# A minibinder on the flagellar protein FliL

The starting design was a 72-residue minibinder with three helices. Its second and third helices lay across the β-strands of FliL, while the loop after its first helix paired with one strand, backbone to backbone.

Target sequence: MTKKSLFAGLLLIISQIFSPAIHAEEEVAPQMGYFTLAPDLTTNFVTTGKKLGYIQIRVDILVADNRDLPQLERHNPQIRNALVEVLGQQPEQRIKSLAGREEIRKECLTAINELLLAETGKTLAVDLLFTKYIYQ

Starting design: SVIELILEAGRILAEPDRKAYAGEDYELSPEKRARFEELLRELSAKVPPEERVEVFKLIISAGVILALTEPQ

In silico complex, binder last:
């Protein structure tokens, strides 16, 4: 064993300690994320008249770390189904009221996070926004 | 500047909240959606990871406050 070999080994160890902090696994720093559920959710609801109501909703999901967006995309069909189920249970007066819309939004967030917890082990959704909310 | 970014993001969200209060339809325009995403990217450069949930809460709160307090 030579002193040069020991010095080279020590330098490699030191660079391993600093390399992860400097060279980035974080080279692309994780960003806040914004997942748009596509296509828009469309469903009917029962009105007080003889006609079925029609609602079209765009759902955007906020995540603290955009590296989790592939997990949301992977579970897009299950997320969509969970939201359709929540919306399909709603009466007209809840859909059309401010308080009802907020209650529905929170129920959707809970349903998504229950699904994501079961599928990924984490409640990935920080919040949920309706960026389209159109009814007839 | 972080505060300014939060307020701008919140103002974008104020439009859907204002429409909801008025009982009106709303769809966020593609331009506003793109700007909101850009603001999140800018905020990510300035906000450490442990504060990001709080930043989202502030953005959403700002949207509600602006919807309730600003004229249409």
């Amino acid at each position: 064993m030579t002193k040069k070999s020991l010095f080279a080994g020590l330098l490699l160890i030191i660079s391993q300690i600093f390399s992860p902090a400097i060279h980035a696994e974080e080279e692309v720093a994780p960003q806040m994320g914004y997942f748009t559920l596509a296509p828009d959710l469309t469903t009917n609801f029962v009105t007080t008249g003889k006609k079925l109501g029609y609602i079209q909703i765009r759902v955007d999901i906020l995540v603290a770390d955009n590296r989790d967006l592939p997990q949301l995309e992977r579970h897009n069909p299950q997320i969509r189904n969970a939201l359709v189920e929540v919306l399909g249970q709603q009466p007209e007066q809840r859909i059309k009221s401010l308080a009802g819309r907020e209650e529905i939004r929170k129920e959707c967030l809970t349903a998504i996070n229950e699904l994501l917890l079961a599928e990924t082990g984490k409640t990935l959704a920080v919040d949920l926004l309706f960026t389209k909310y159109i009814y007839q | 500047s972080v505060i300014e970014l939060i307020l701008e993001a919140g103002r974008i969200l104020a439009e859907p909240d204002r429409k909801a209060y008025a009982g009106e339809d709303y769809e966020l325009s593609p331009e506003k959606r793109a700007r909101f995403e850009e603001l999140l990217r800018e905020l990510s450069a300035k906000v450490p990871p442990e504060e990001r949930v709080e930043v989202f809460k502030l953005i959403i709160s700002a949207g509600v406050i602006l919807a309730l307090t600003e004229p249409q």

All structures and outcomes here came from computational prediction, and none was measured in an assay. Each mutant was made from the running best and compared with it. Residues belong to the binder unless marked as the target's.

## Where the helices meet the target

Ala20→Asn + Tyr21→Phe lowered computed binding. In helix 1, Ala20 had rested against target Arg101, and Tyr21 against target Leu98. The mutant could not be placed reliably, so its contacts were unknown, and either the larger, polar asparagine or the missing hydroxyl could have been responsible.

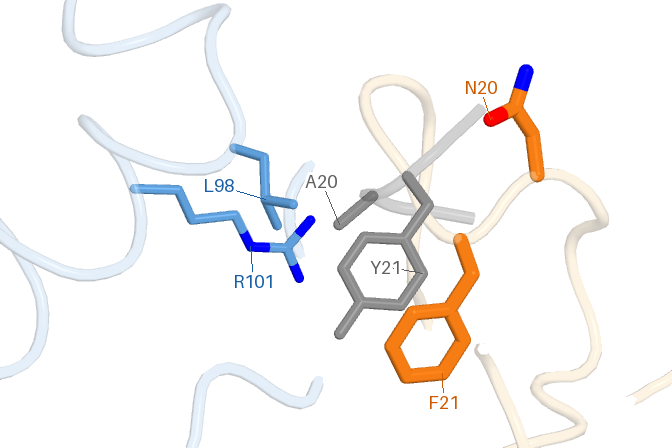
Ala20→Asn + Tyr21→Phe overlaid on the earlier pose near target Leu98 and Arg101, with old side chains gray, new ones orange and target residues blue. Each close-up shows one of several predicted models, with close polar atoms joined by dashes; a bond that most other predictions lack is treated as absent in the text.

Phe36→His brought a large predicted loss. The phenylalanine in helix 2 had packed against target Tyr34, and with histidine no dependable arrangement of the complex emerged. Because this swap came alone, it suggested that the site needs a nonpolar surface that the smaller, polar imidazole cannot supply.

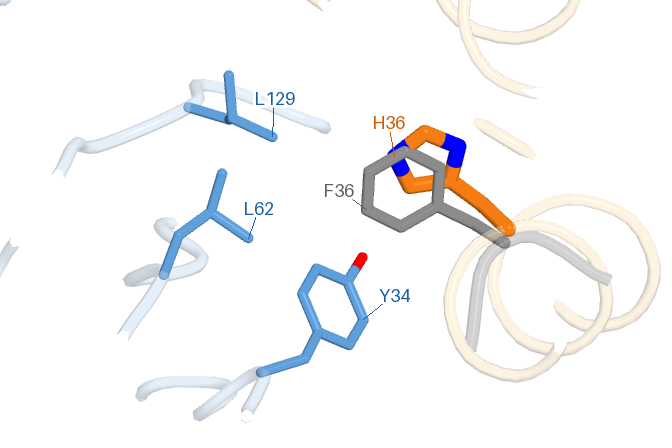
Phe36→His overlaid on the earlier pose, with target Tyr34, Leu62 and Leu129.

With Gly23→Val + Ile60→Asn, computed binding fell steeply. Gly23 in the loop had grazed target Tyr135, and Ile60 in helix 3 had leaned on target Asp127. The mutant's placement was uncertain. Valine may have restricted the loop, or asparagine, a poor helix former, may have unsettled helix 3.

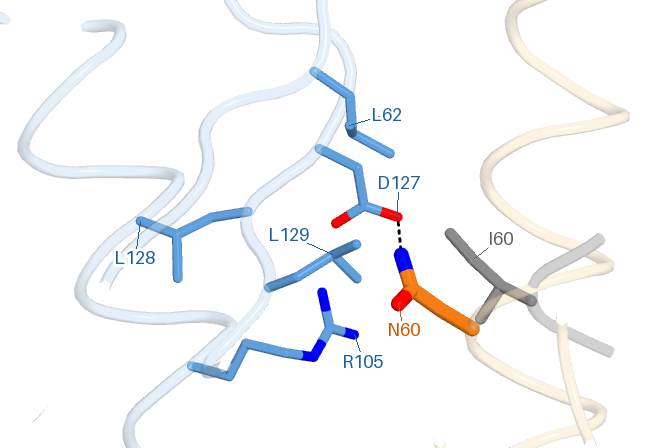
Ile60→Asn among target Leu62, Arg105, Asp127 and Leu129.

Glu37→Arg + Ile60→His produced a large predicted gain and became the running best. Arg37 lay against target Tyr34, as the glutamate had. His60 hydrogen-bonded to target Arg105 and Asp127, a charged pair to which isoleucine could offer no such bonds. Elsewhere, Asp17 reached target Leu98 and Tyr26 engaged target Phe130. Histidine's polar contacts were a plausible explanation, although neither swap was tested alone.

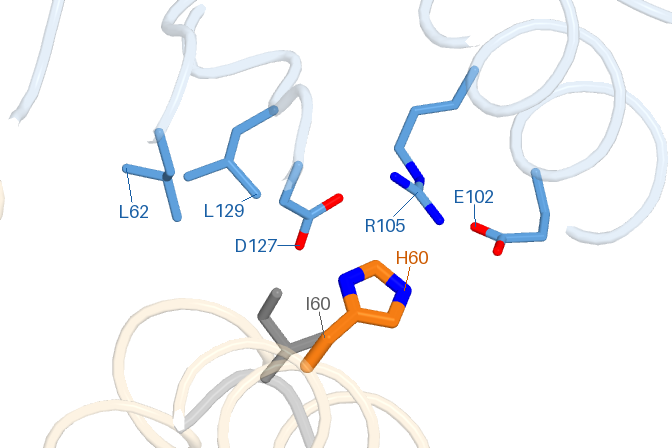
Ile60→His with target Glu102, Arg105 and Asp127.

## The loop and the hydrophobic patch

Ala20→Leu + Asp25→Glu sent computed binding down. Leucine packed against target Leu98 and Arg101, which alanine only brushed in the running best. Glu25 preserved the aspartate's contact with target Ile134 and its hydrogen bond to the backbone of target Tyr135. These contacts did not explain the loss.

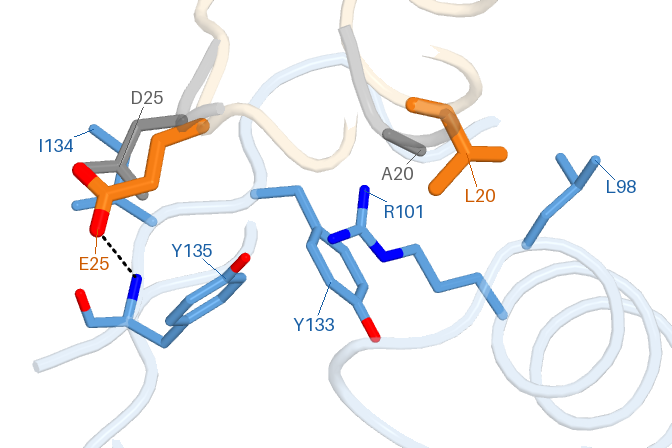
Ala20→Leu + Asp25→Glu with target Leu98, Arg101, Ile134 and Tyr135.

Tyr26→Phe + Ser44→Gln left computed binding about level, and neither swap was kept. Without the hydroxyl, residue 26 lost its hydrogen bond to the backbone of target Phe130, but retained its ring packing and its backbone pairing with target Tyr133. Gln44, like serine, bonded to the backbone of target Met32. The hydroxyl appeared dispensable.

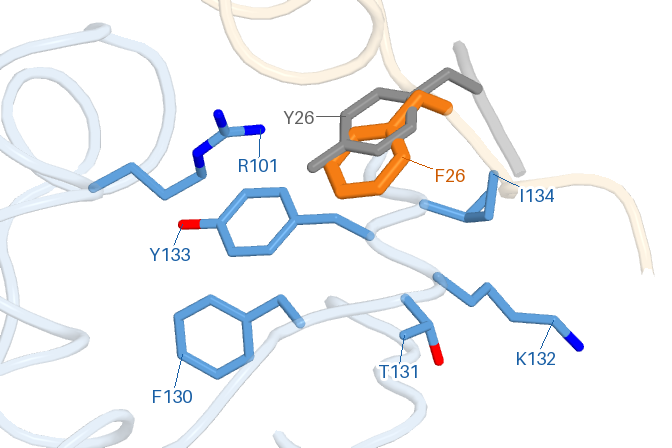
Tyr26→Phe near target Arg101, Phe130 and Tyr133, with the old binder overlaid on the new pose.

Leu43→Tyr + Phe56→His caused a large predicted loss. Residue 43 only skimmed target Met32 in either form. Phe56 had covered a hydrophobic patch formed by target Met32, Leu62, Val63 and Val126, of which histidine retained just Leu62, and the binder shifted. A polar ring probably suited this patch poorly, though the bulkier Tyr43 may have contributed.

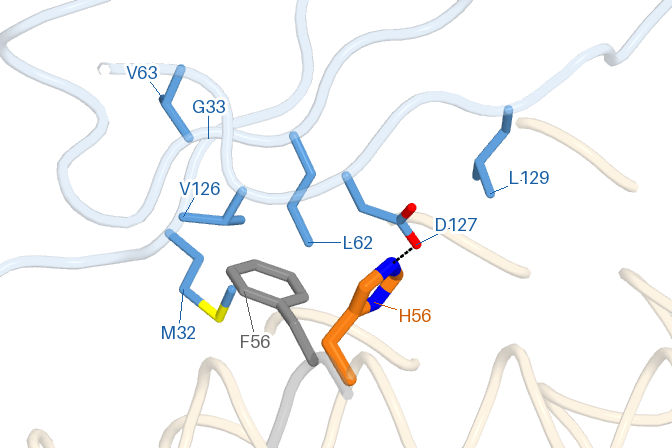
Phe56→His with target Met32, Leu62, Val63 and Val126.

After Tyr26→Asn, computed binding went down. Tyrosine had spread across target Arg101, Phe130, Thr131 and Tyr133. Asparagine held on only to target Tyr133, through packing and a hydrogen bond to its backbone. Since phenylalanine had been tolerated, the cost seemed to lie in giving up nonpolar bulk beside the strand.

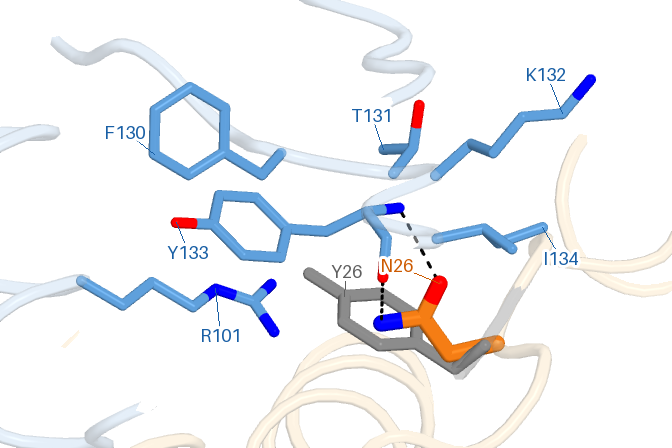
Tyr26→Asn beside target Arg101, Phe130, Thr131 and Tyr133.

Glu27→Lys + Arg37→Thr drove computed binding sharply down. Glu27 had formed salt bridges with target Arg58 and Lys132, whereas lysine put a positive charge beside that same arginine. Thr37 hydrogen-bonded to target Tyr34 in place of the earlier packing, and the binder moved. Charge repulsion was a likely cause, but could not be separated from the second swap.

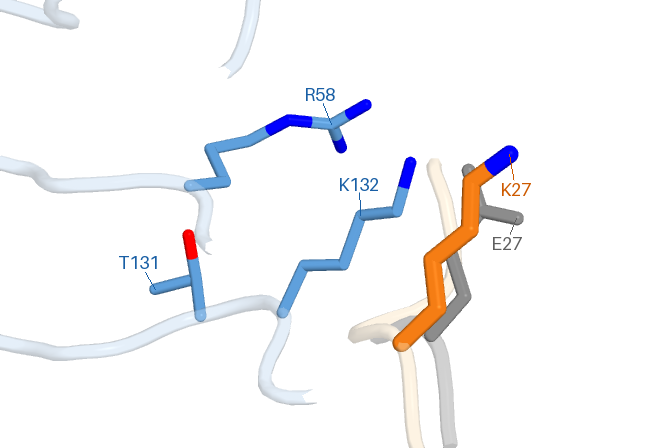
Glu27→Lys near target Arg58, Thr131 and Lys132, with the old binder overlaid on the new pose.

Asp17→Gln + Arg37→Lys made little predicted difference and was not carried forward. Gln17 still touched target Leu98, and Lys37 still lay on target Tyr34, as might be expected of another long, positive side chain. Tyr26 lost its contacts with target Phe130 and Thr131 at no evident net cost.

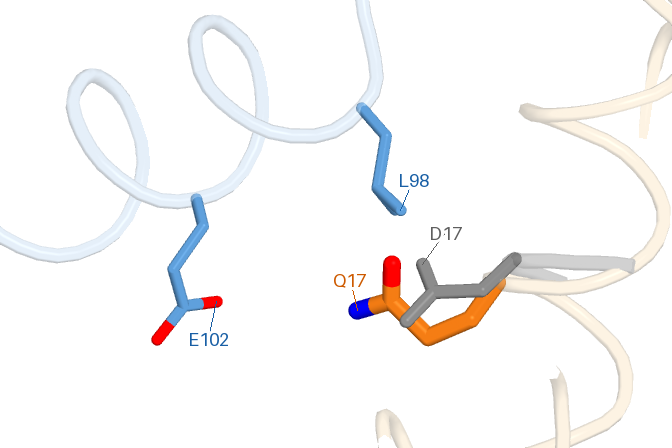
Asp17→Gln near target Leu98 and Glu102, with the old binder overlaid on the new pose.

Phe56→Ile raised computed binding and joined the running best. Isoleucine kept target Met32, Leu62 and Val126 covered while giving up target Val63, and His60 now also packed against target Asp127. The patch evidently did not require an aromatic ring. A smaller side chain that remained hydrophobic may have let helix 3 settle more comfortably.

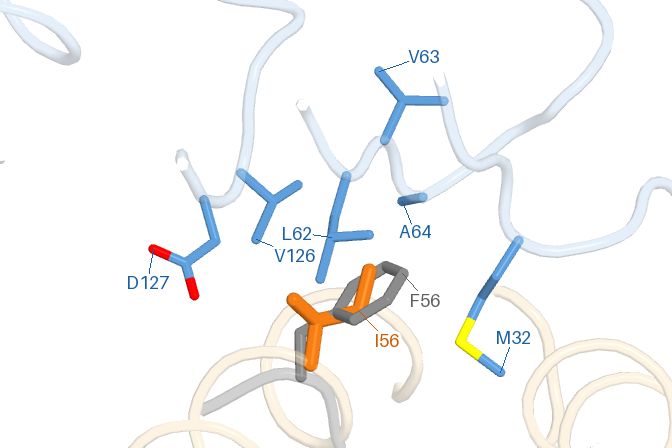
Phe56→Ile near target Met32, Leu62 and Val126, with the old binder overlaid on the new pose.

## The rim and the outer surface

Ala62→Phe gave a predicted loss. Neither side chain made lasting contact with the target, so the interface offered no explanation. The large ring might have disturbed the packing of the binder's own helices.

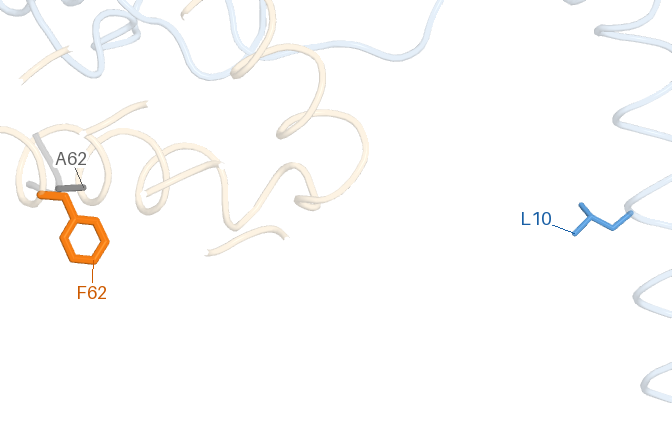
Ala62→Phe, shown with target Leu10.

For Asp25→Tyr + Glu51→Lys, computed binding dropped. Tyr25 stayed against target Ile134 but lacked the hydrogen bond to the backbone of target Tyr135, and Tyr21 came away from target Leu98. Residue 51 had no stable target partner before or after, although its charge reversal could have mattered as well as the change in the loop.

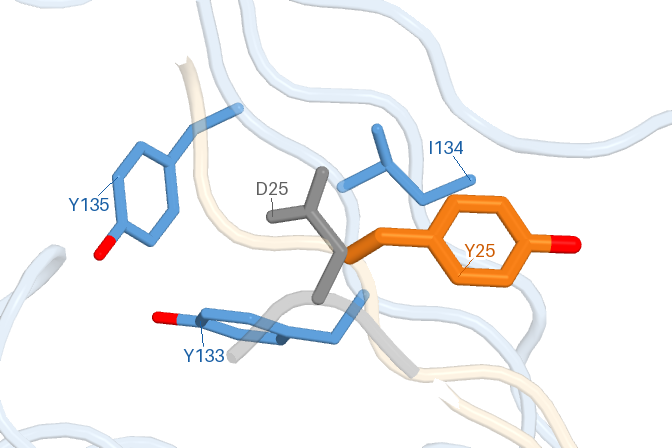
Asp25→Tyr alongside target Tyr133, Ile134 and Tyr135.

Ala45→Lys left computed binding essentially unchanged, and the running best stood. This helix 2 position had no persistent contact with the target in either form, so the added length and charge were presumably accommodated in solvent.

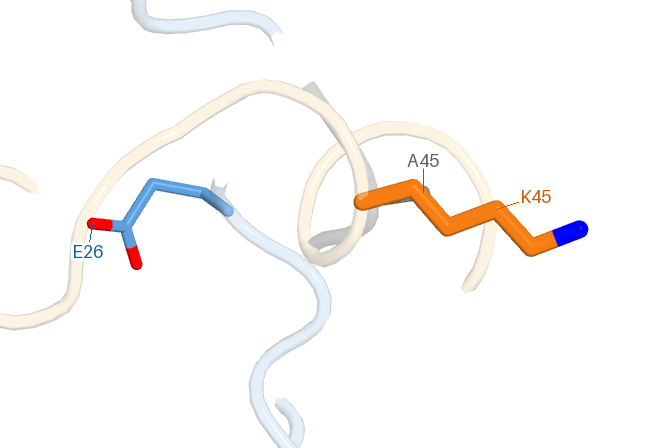
Ala45→Lys, shown with target Glu26.

Asp25→Asn + Pro30→Glu yielded a predicted gain, and both swaps entered the running best. Asn25 reproduced the aspartate's packing on target Ile134 and its bond to the backbone of target Tyr135. Where proline had made no steady contact, Glu30 formed a salt bridge with target Arg58. That bridge was the visible novelty, but removing the charge at position 25 may also have helped.

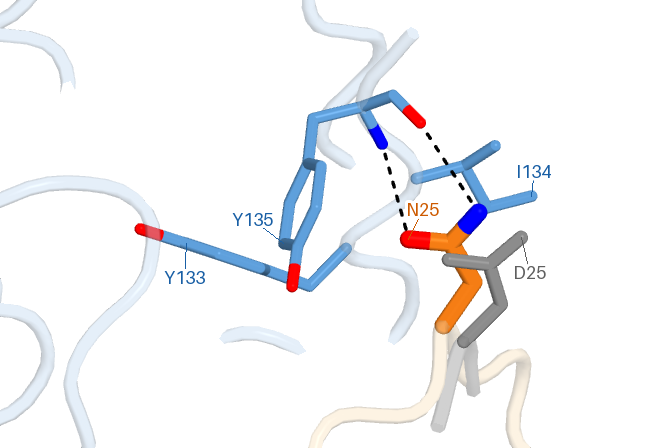
Asp25→Asn alongside target Tyr133, Ile134 and Tyr135.

With Arg52→Tyr, computed binding held steady, so arginine stayed. Both residues hydrogen-bonded to the backbone of target Pro30 and touched target Met32. The ring also lay against target Pro30, Gln31 and Ala64, but broader coverage of these loop residues brought no predicted advantage.

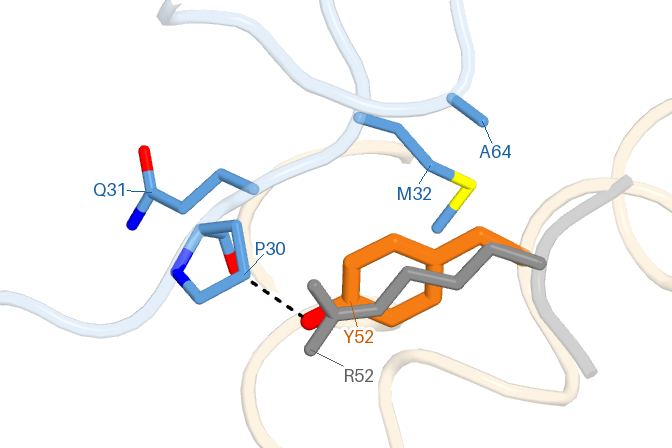
Arg52→Tyr with target Pro30, Gln31, Met32 and Ala64.

## The charged cluster and the paired strand

Asn25→Ile + Arg33→Glu led to a large predicted loss. Arg33 had made a salt bridge with target Asp60 and a hydrogen bond to target Thr36, despite lying near target Arg58. Glutamate reversed the arrangement, pairing with the arginine while facing the aspartate's negative charge. Ile25 kept contact with target Ile134 but lost the bond to target Tyr135. Matching target Asp60 may matter more at position 33, though the swaps were not separated.

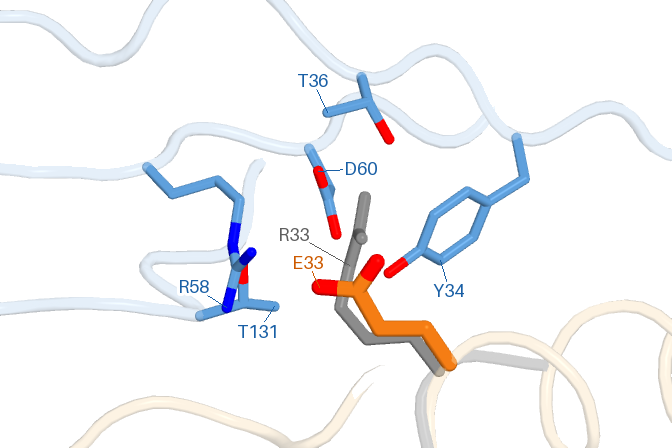
Arg33→Glu among target Thr36, Arg58 and Asp60.

Tyr26→Val + Leu40→Phe was predicted to be roughly neutral and was set aside. Valine maintained the backbone pairing with target Tyr133 and packed against it. Phe40 remained on target Met32, exchanging target Tyr34 for target Gly33 and Leu62. The bond from Asn25 to target Tyr135 and the bridge from Glu27 to target Arg58 disappeared, suggesting that neither was essential here.

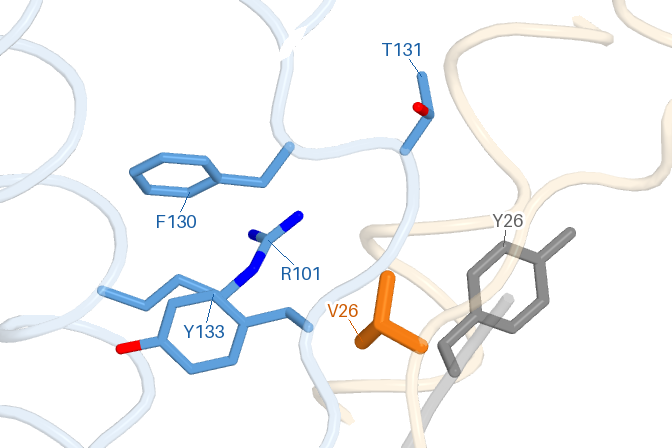
Tyr26→Val with target Arg101, Phe130, Thr131 and Tyr133.

Tyr26→Leu + Leu28→Gln scarcely moved computed binding and was not kept. Like their predecessors, Leu26 paired with the backbone of target Tyr133 and Gln28 with that of target Thr131. Leucine also packed against both target residues, while Glu27 lost its bridge to target Arg58. Main-chain bonding probably explained why these side chains could be exchanged.

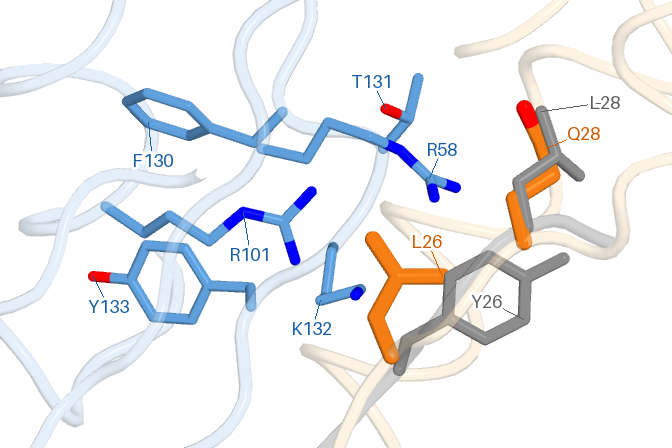
Tyr26→Leu + Leu28→Gln near target Arg58, Thr131 and Tyr133, with the old binder overlaid on the new pose.

## The whole interface

The best design overall carried Asp25→Asn + Pro30→Glu + Glu37→Arg + Phe56→Ile + Ile60→His. It showed a large predicted gain over the start, and its interface was modelled with confidence.

Final design: SVIELILEAGRILAEPDRKAYAGENYELSEEKRARFRELLRELSAKVPPEERVEVIKLIHSAGVILALTEPQ

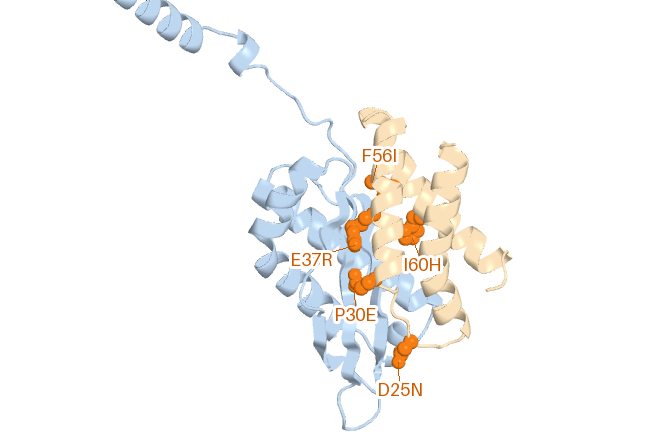
The final complex, with the target pale blue, the binder pale orange and side chains that differ from the start as orange spheres.

The predictions favored a binder that covered FliL's hydrophobic surface with nonpolar side chains. The clearest evidence came from single swaps: isoleucine outdid phenylalanine at position 56, over target Met32, Leu62 and Val126, and phenylalanine far outdid histidine at 36, against target Tyr34. In the loop, the favored designs paired the backbone of residues 26 and 28 with target Tyr133 and Thr131, and either an aromatic or an aliphatic side chain served at 26.

The polar preferences rested on paired swaps and were less certain. The predictions favored histidine at 60 beside target Arg105 and Asp127, glutamates at 27 and 30 facing the positive site at target Arg58 and Lys132, and arginine at 33 opposite target Asp60. They also leaned toward a long, positive side chain at 37 and a short, polar one at 25.

The changes to avoid, by the same predictions, were polar replacements at 26, 36 or 56, charge reversals at 27 or 33, and added bulk at 62 and possibly 20.